Engineer: Which surface of the target does this antibody Fv cover?

Analyst: It covers an exposed strand and the neighbouring helical face of a penicillin-binding protein from Enterobacterales, possibly just one domain of it. Every structure and binding effect here is computed by a predictive model, not measured.

Engineer: These are the sequences, numbered sequentially along each chain.

Target: MDIKISIADTCFEHLSATEYDAYVAELGARVKEVYPESSLLIVHDGDETTFTAEGFHDNEEVRIVLHELQQDVLQHGHWRS

Starting design: VH: QVQLVQSGAEVKKPGSSVKVSCKASGGTSKANGISWVRQAPGQGLEWMGWIIPMDGKANYAQKFQGRVIITADESSNTAYMELNSLKSEDTAVYYCAKLDDDLLILRPSGPDLSFAIWGQGTMVTVSS VL: DIVLTQTPLSLPVSLGDQASISCRSSQSVVLSNGNNALHWYLQKPGQSPKLLIYKASNRYSGVPDRFSGSGSGTDFTLKISRVEAEDLGVYFCSQSYGISSVTFGAGTKLELK

Co-folded model of the target and the binder:
């Protein structure tokens, strides 16, 4: 069960390096809470944020959950405090 | 848990190439990178580069840029290191190594690469 | 490239001694999350290196508590409170600051007097 999250460059243009690190650390922790047996890769690359899921019963459902988690962490995460 | 098993020892002539394999077994984290590290007889350790199999992207130490090619085959859980234009100075034990973690976050300052899992080493001898 | 300078290069000891090994980095290895990207390995004769300490001060699983790491920024120390025969070998520090710039110190040989 493999998950790759590619964070768009524009997502962190307005974040300090410290803020970005806290954001991706929180995102990683949240994903591992939902999918504890997954292998998780988070990179920052490209024009848009993308989600890849392989080896799950329903990979499309996982991508939808990942998108929702990413939005919630970005907008409401504890890293913002 | 995860074991890294490398291909056998090789004897090569100067100017040739060598390709060493590293197969991961006993665990299945594709997110973790595979690094290659060499050690000449009686010498210290030199990091050569790494690849993240899930990403397919290799990064090389500046010293080896242009001479080393690192690849991965996800279907066989095997990484490869090919070193070209061999010289006698390339005589060394070549190790593959990886993190003991199923989470990898790449950030601009770089990951905290601590190599918990090492292959047994592959001796490559370059002699006339 | 970040240069790691280890001292001493050779450390003769008696069993039961305390041992201390220094690693100095040519520049800071502190990541933006506050972690020190500095690690310690032991290589015994004829074996692959083994991870002892990661992120300056964290013992890897199964490493005895007689091993401790300390330091921050550029100056790091590995201590062994009571040297045992199984601790003999070559100790390397390593830094992983930056994606393509992993480097190692030259090593410190811990050997019997």
């Amino acid at each position: 069960m493999d998950i790759k999250i590619s964070i768009a460059d524009t997502c962190f243009e307005h974040l300090s390096a410290t803020e970005y690190d806290a954001y991706v650390a929180e995102l990683g922790a949240r994903v591992k809470e939902v999918y504890p047996e997954s292998s998780l890769l988070i990179v920052h690359d490209g024009d848009e944020t993308t989600f890849t899921a392989e080896g799950f019963h329903d990979n499309e459902e996982v991508r939808i959950v990942l998108h929702e988690l990413q939005q919630d962490v970005l907008q409401h995460g504890h890293w913002r405090s | 848990q995860v074991q890294l098993v490398q291909s056998g020892a090789e004897v090569k002539k100067p100017g040739s190439s060598v390709k060493v394999s590293c197969k991961a077994s006993g665990g299945t984290s594709k997110a973790n990178g595979i690094s290659w590290v060499r050690q000449a007889p009686g010498q210290g350790l030199e990091w050569m580069g790494w690849i993240i199999p899930m990403d397919g992207k290799a990064n090389y130490a500046q010293k080896f840029q242009g001479r080393v090619i690192i690849t991965a085959d996800e279907s066989s859980n095997t990484a490869y290191m090919e070193l070209n234009s061999l010289k006698s100075e390339d005589t060394a034990v070549y190790y593959c190594a990886k993190l003991d973690d199923d989470l990898l976050i790449l950030r601009p300052s770089g990951p905290d690469l601590s190599f918990a899992i090492w292959g047994q080493g592959t001796m490559v001898t370059v002699s006339s | 490239d970040i240069v790691l300078t280890q001292t001493p290069l050779s450390l003769p000891v008696s069993l039961g001694d305390q041992a201390s090994i220094s690693c100095r980095s040519s520049q800071s290895v502190v990541l933006s999350n506050g972690n020190n990207a500095l690690h310690w390995y032991l290589q015994k004769p004829g074996q692959s290196p083994k991870l002892l300490i990661y992120k300056a001060s964290n013992r890897y699983s199964g490493v005895p508590d007689r091993f401790s790491g300390s330091g921050s920024g550029t100056d790091f120390t590995l201590k062994i409170s009571r040297v045992e025969a199984e601790d003999l070998g070559v100790y390397f520090c390593s830094q992983s600051y930056g994606i393509s710039s992993v480097t190692f110190g030259a090593g410190t040989k811990l050997e019997l007097k």

How do they meet?

Analyst: In CDR-H3, heavy-chain D102, L104 and L106 form backbone hydrogen bonds along the target's L40 to I42, much like an added strand. Heavy-chain CDR-H1 and CDR-H2 cover the target's D2, K4 and L41, while heavy-chain R107 and light-chain CDR-L1 meet D21 on a target helix.

Engineer: What happens with heavy-chain I52R and D102T?

Analyst: The variant ranks far worse than the start. Heavy-chain I52 normally rests on the target's L41, and heavy-chain D102 forms a salt bridge with the target's K32. Putting charge on a hydrophobic patch and removing an ion pair could both hurt, but the model finds no reliable placement to examine.

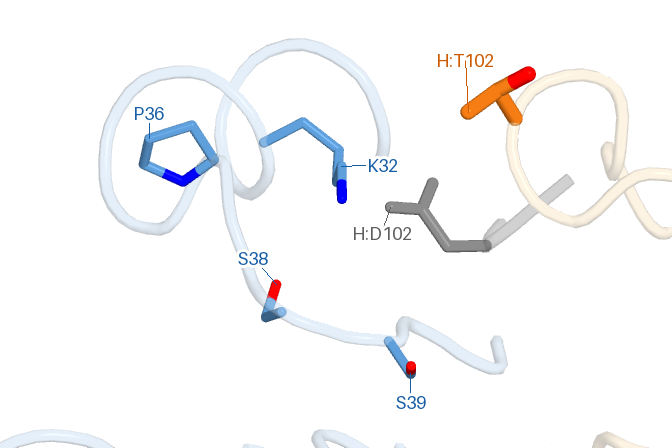
Heavy-chain D102T is overlaid on the earlier pose near the target's K32, P36, S38 and S39, with the old side chain gray, the new one orange and target residues blue. Dashes in these pictures mark polar contacts in a single prediction; some don't hold up in repeat predictions, and the text doesn't count them.

Engineer: How about heavy-chain L104I with light-chain S32F?

Analyst: Predicted binding is about unchanged, so the start remains the running best. Heavy-chain I104 keeps the backbone bonds to the target's L40 and I42 and still lies against L41. Light-chain F32 trades a hydrogen bond to the target's D21 for packing on A17 and D21. A few contacts appear elsewhere, without net benefit.

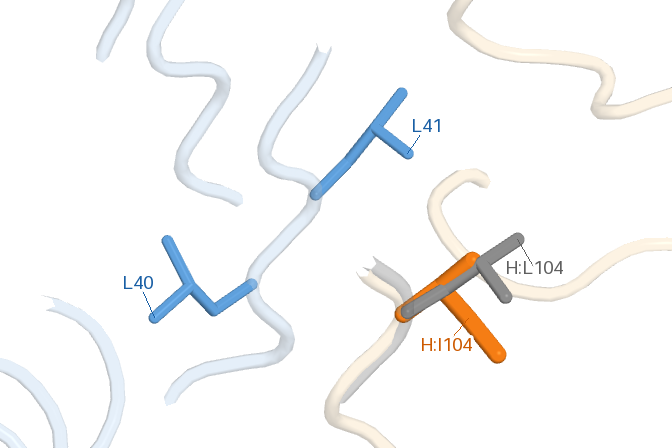
Heavy-chain L104I is shown beside the target's L40 and L41.

Engineer: And heavy-chain R107D alone?

Analyst: It is predicted to bind more weakly. The arginine pairs with the target's D21, whereas aspartate would bring negative charge toward negative charge. Repulsion is a reasonable inference, though the variant's pose is uncertain.

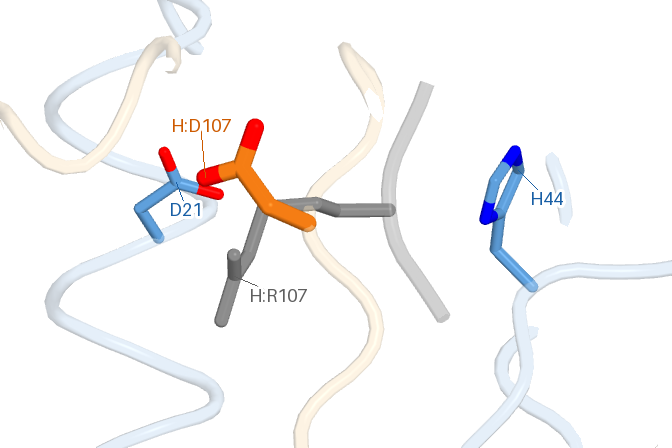
Heavy-chain R107D is laid onto the earlier pose near the target's D21 and H44.

Engineer: What do heavy-chain I105W and P108L do?

Analyst: Together they are expected to make a much weaker binder, with no dependable pose. In the running best, heavy-chain I105 fits against the target's V24 and I42, between helix and strand, and heavy-chain P108 touches the target's H44. Tryptophan may be too bulky, or losing proline may loosen the loop.

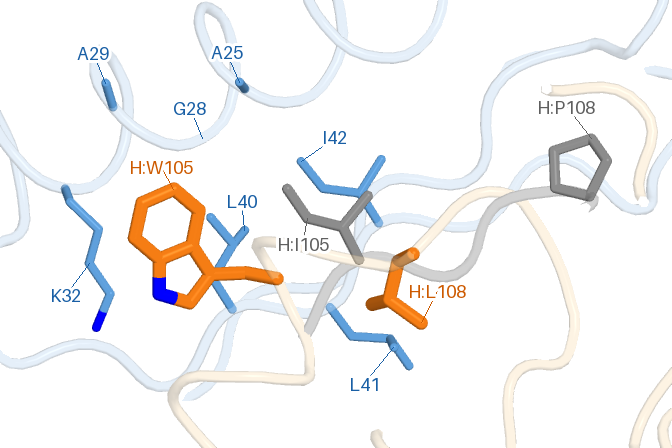
Heavy-chain I105W and P108L are shown with target residues including A25, K32, L40 and I42.

Engineer: Where does heavy-chain M54K with I105L land?

Analyst: It ranks far worse, and its docking is unresolved. Heavy-chain M54 spreads over the target's D2, K4, S39 and L41, so lysine could put like charges together near K4. Leucine at heavy-chain 105 stays hydrophobic but branches differently, which may spoil the fit against the target's V24 and I42. Either mutation could be responsible.

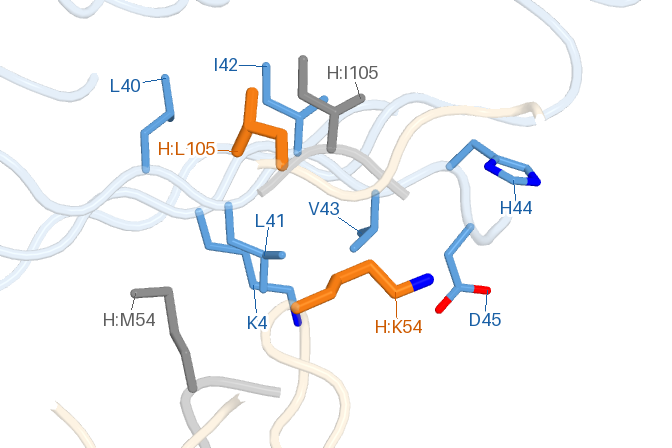
Heavy-chain M54K and I105L are superimposed on the earlier pose, with the target's K4 and L40 through D45.

Engineer: What about heavy-chain D102L and L106Y?

Analyst: This pair is predicted to weaken binding. Leucine cannot make the salt bridge to the target's K32, and tyrosine puts a larger ring where heavy-chain L106 lies on the target's V43. Both positions also bond to the target's backbone, so the strand pairing may suffer, but no trustworthy pose confirms that.

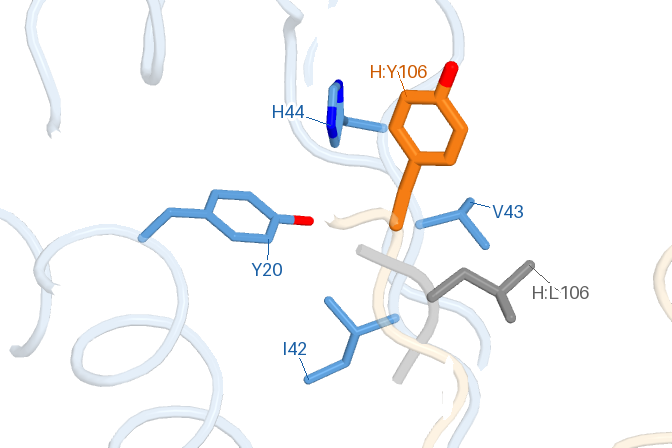
Heavy-chain L106Y appears with the target's Y20, I42, V43 and H44.

Engineer: How do heavy-chain K30R and P108A fare?

Analyst: The variant ranks about level with the running best. Heavy-chain R30 preserves the salt bridge to the target's D2. Heavy-chain A108 nestles against the target's F12 and A17 and makes backbone hydrogen bonds with D21 and H44. Meanwhile, the target's D21 loses its salt bridge to heavy-chain R107 and its hydrogen bond to light-chain N33, so gains and losses may cancel.

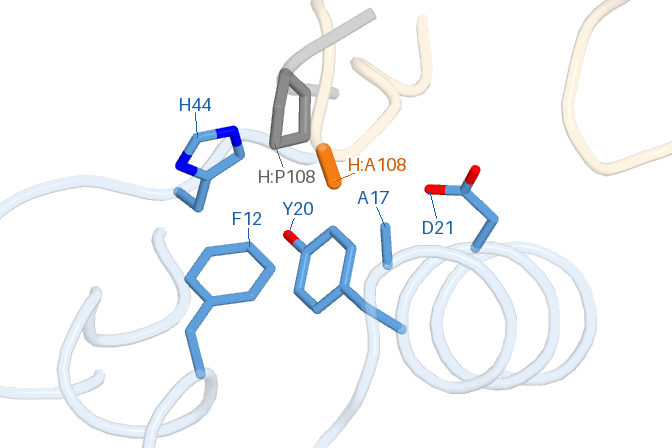
Heavy-chain P108A is shown among the target's F12, A17, Y20, D21 and H44.

Engineer: And heavy-chain K30R with R107Q?

Analyst: Predicted binding again hardly moves. Heavy-chain R30 still pairs with the target's D2. Heavy-chain Q107 only leans on the target's D21, and heavy-chain P108 picks up the target's Y20. The salt bridge from position 107 therefore looks dispensable, which suggests R107D suffers more from adding negative charge than from losing positive charge.

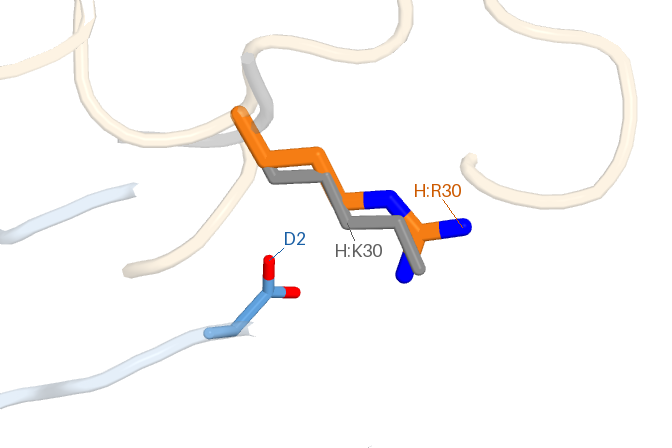
Heavy-chain K30R is shown next to the target's D2.

Engineer: What comes of heavy-chain L103H and R107I?

Analyst: A weaker binder is expected, and the model cannot place it with confidence. Histidine brings a polar ring to where heavy-chain L103 meets the target's hydrophobic L40. Isoleucine offers the target's D21 no polar partner. Each is a plausible mismatch, and this variant cannot separate them.

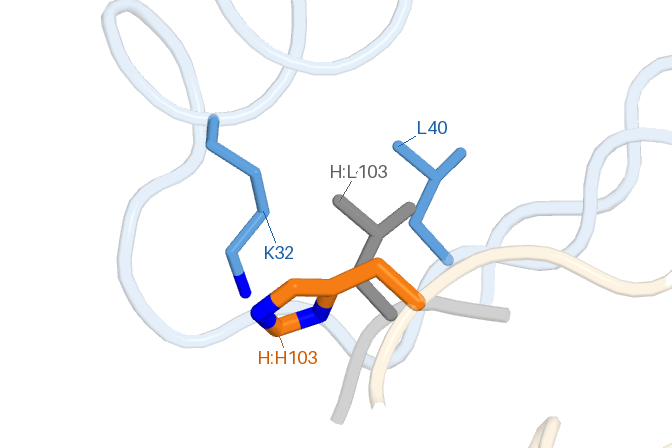
Heavy-chain L103H is drawn with the target's K32 and L40.

Engineer: What about heavy-chain I52F with L106E?

Analyst: Binding is predicted to weaken sharply. The original side chains cover the target's L41 and V43, respectively. Phenylalanine might crowd the first, and glutamate would press a charge onto the second. With no credible pose these remain guesses, and the start is still the running best.

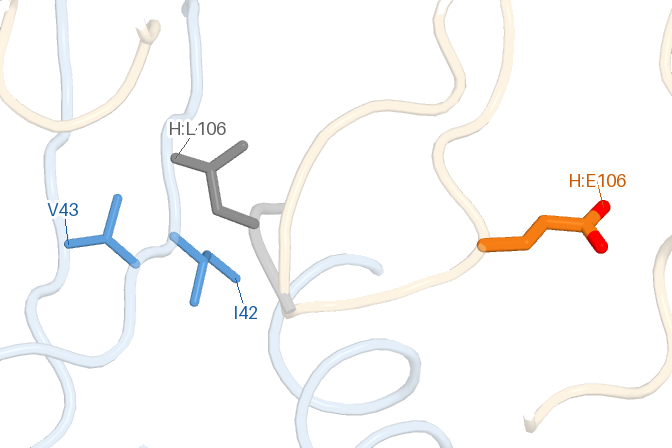
Heavy-chain L106E is overlaid on the earlier pose beside the target's I42 and V43.

Engineer: How does heavy-chain D55Y with L104Q compare?

Analyst: It ranks better and becomes the running best. Heavy-chain 55 gives up a salt bridge with the target's K4, but tyrosine lies on V43 and hydrogen-bonds to D45, suiting a spot with both hydrophobic and acidic character. Heavy-chain Q104 keeps the backbone bonds to the target's L40 and I42 and the packing on L41. The new contacts point toward the tyrosine, although neither mutation is tested alone.

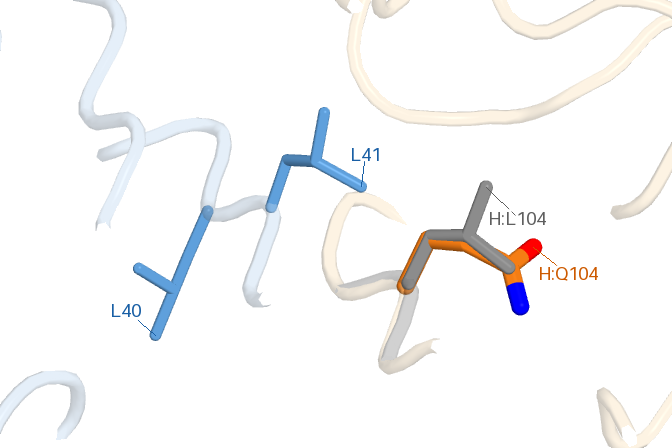
Heavy-chain L104Q is shown against the target's L40 and L41.

Engineer: What does heavy-chain R107S do on that background?

Analyst: It is predicted to bind more tightly, and it is carried forward. In the preceding design, the arginine simply rests against the target's D21. Serine hydrogen-bonds to D21 and touches the target's Y20. A short hydroxyl side chain probably reaches this nearby carboxylate more easily than a long, flexible one.

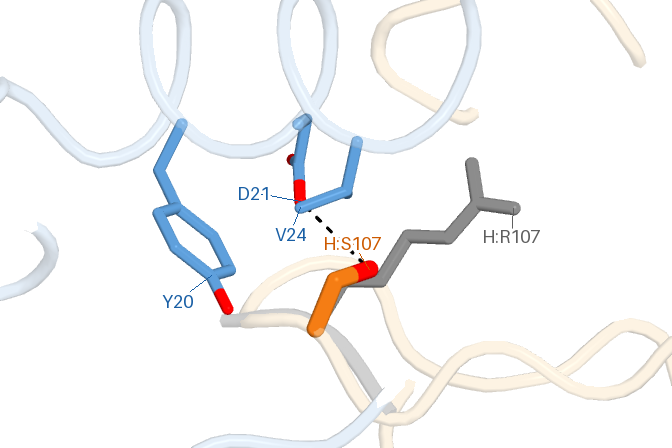
Heavy-chain R107S appears with the target's Y20, D21 and V24.

Engineer: And heavy-chain M54I plus L103S?

Analyst: That variant ranks far worse than the running best. Heavy-chain I54 keeps the target's K4 but loses D2 and L41. Heavy-chain S103 still touches the target's L40 and bonds to its backbone, yet the binder shifts. Heavy-chain D102 loses both its salt bridge to the target's K32 and its backbone bond to L40, and heavy-chain Q104 leaves the target's L41. Reduced hydrophobic coverage at either site may unseat the loop.

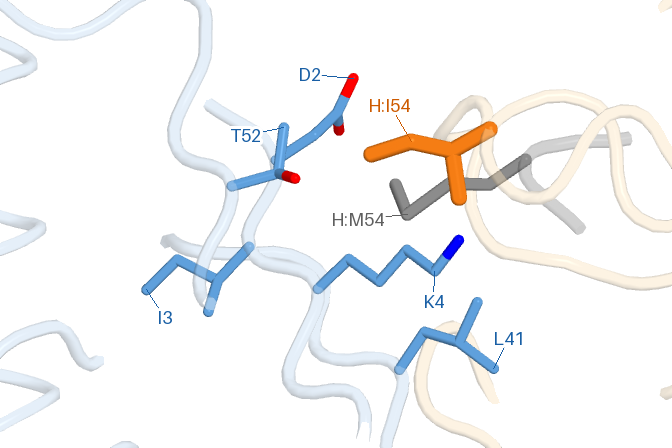
Heavy-chain M54I is shown with target residues including D2, K4 and L41.

Engineer: What about heavy-chain L103V and light-chain S32H?

Analyst: These are predicted to strengthen binding, and both join the running best. Heavy-chain V103 holds on to the target's L40 and also touches K32. Valine stays hydrophobic and favors strand conformations, which may help here. Light-chain H32 drops serine's hydrogen bond and only grazes the target's T18 and D21. Valine seems the likelier contributor, but its effect is not isolated.

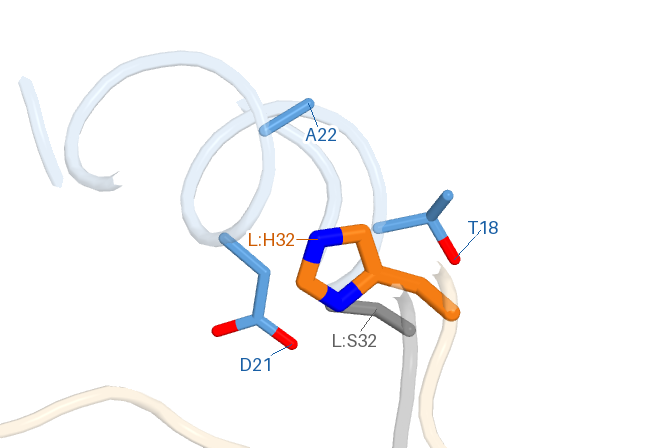
Light-chain S32H is drawn near the target's T18, D21 and A22.

Engineer: How does heavy-chain S109L do?

Analyst: It is expected to be a weaker binder. This CDR-H3 serine hydrogen-bonds to the target's D21, while leucine can only press against A17 and D21. Heavy-chain Y55 also loses its contact with the target's L41. The extra packing apparently does not repay taking a polar partner from a carboxylate.

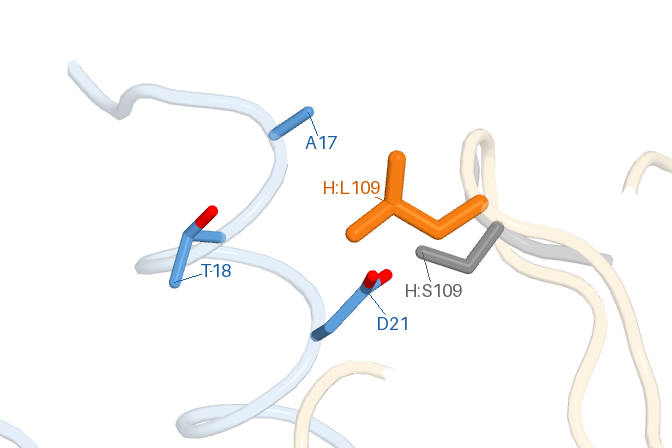
Heavy-chain S109L is shown by the target's A17, T18 and D21.

Engineer: And heavy-chain Y55F with D102E?

Analyst: The pair ranks worse. Heavy-chain F55 still covers the target's L41, V43 and D45, but has no hydroxyl to bond with D45. Heavy-chain E102 retains the salt bridge to the target's K32 and the backbone bond to L40. The missing hydroxyl is the visible loss, though the longer acid could also carry a cost.

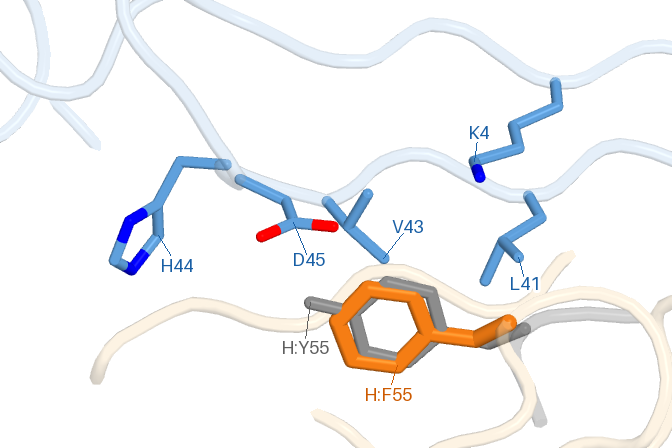
Heavy-chain Y55F appears with the target's K4, L41, V43, H44 and D45.

Engineer: What happens with heavy-chain S107K and S109D?

Analyst: The variant is predicted to bind more weakly. Both serines hydrogen-bond to the target's D21 in the running best. Heavy-chain K107 forms a salt bridge instead, but heavy-chain D109 places a negative charge close to that same aspartate. Repulsion and the lost hydroxyls probably outweigh the new ion pair.

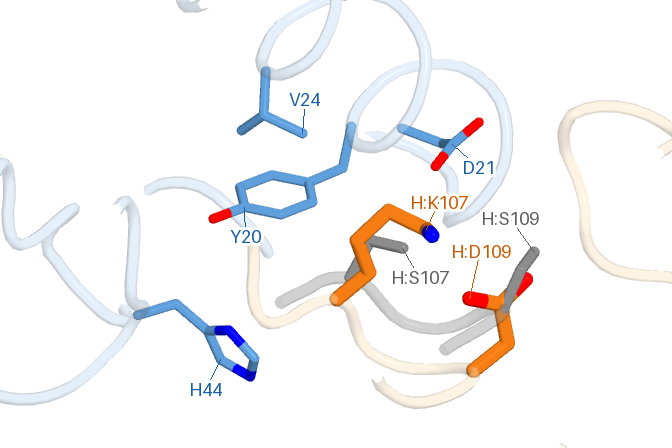
Heavy-chain S107K and S109D are shown with the target's Y20, D21, V24 and H44.

Engineer: Which design is best overall?

Analyst: The one with heavy-chain D55Y, L103V, L104Q and R107S and light-chain S32H. It ranks far better than the start, and its modelled interface is confident.

Final design: VH: QVQLVQSGAEVKKPGSSVKVSCKASGGTSKANGISWVRQAPGQGLEWMGWIIPMYGKANYAQKFQGRVIITADESSNTAYMELNSLKSEDTAVYYCAKLDDDVQILSPSGPDLSFAIWGQGTMVTVSS VL: DIVLTQTPLSLPVSLGDQASISCRSSQSVVLHNGNNALHWYLQKPGQSPKLLIYKASNRYSGVPDRFSGSGSGTDFTLKISRVEAEDLGVYFCSQSYGISSVTFGAGTKLELK

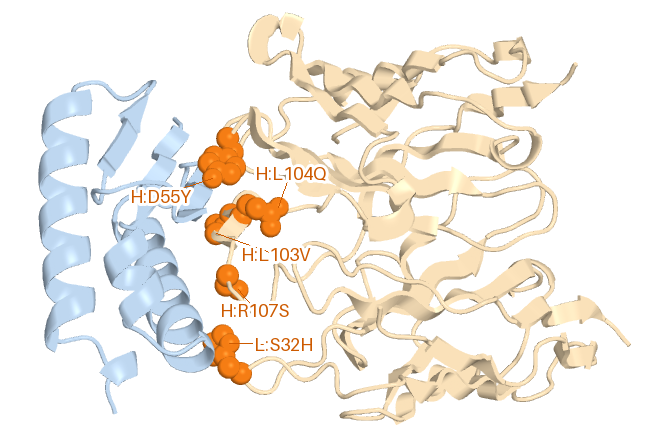
The whole final complex shows the target in pale blue and the binder in pale orange, with side chains that differ from the start as orange spheres.

Engineer: So what does this target want from a binder?

Analyst: The predictions favor a CDR-H3 that pairs with the target's L40 to I42 through the backbone of heavy-chain 102, 104 and 106. Position 104 accepts leucine, isoleucine or glutamine. Around it, they favor heavy-chain D102 for the target's K32, compact hydrophobic V103 for L40, I105 for V24 and I42, and L106 for V43. Heavy-chain I52 and M54 cover the target's L41, and heavy-chain Y55 supplies both a ring for V43 and a hydroxyl for D45.

On the helix, the target's D21 is best served by small hydrogen-bond donors, the serines at heavy-chain 107 and 109, with heavy-chain P108 resting on the target's F12, A17 and Y20. The predictions argue against acidic or purely hydrophobic replacements for those serines. More tentatively, since the evidence comes from paired mutations, they also disfavor charge or extra bulk over the strand's hydrophobic patch, polar residues at heavy-chain 103, and removing the acid that meets the target's K32.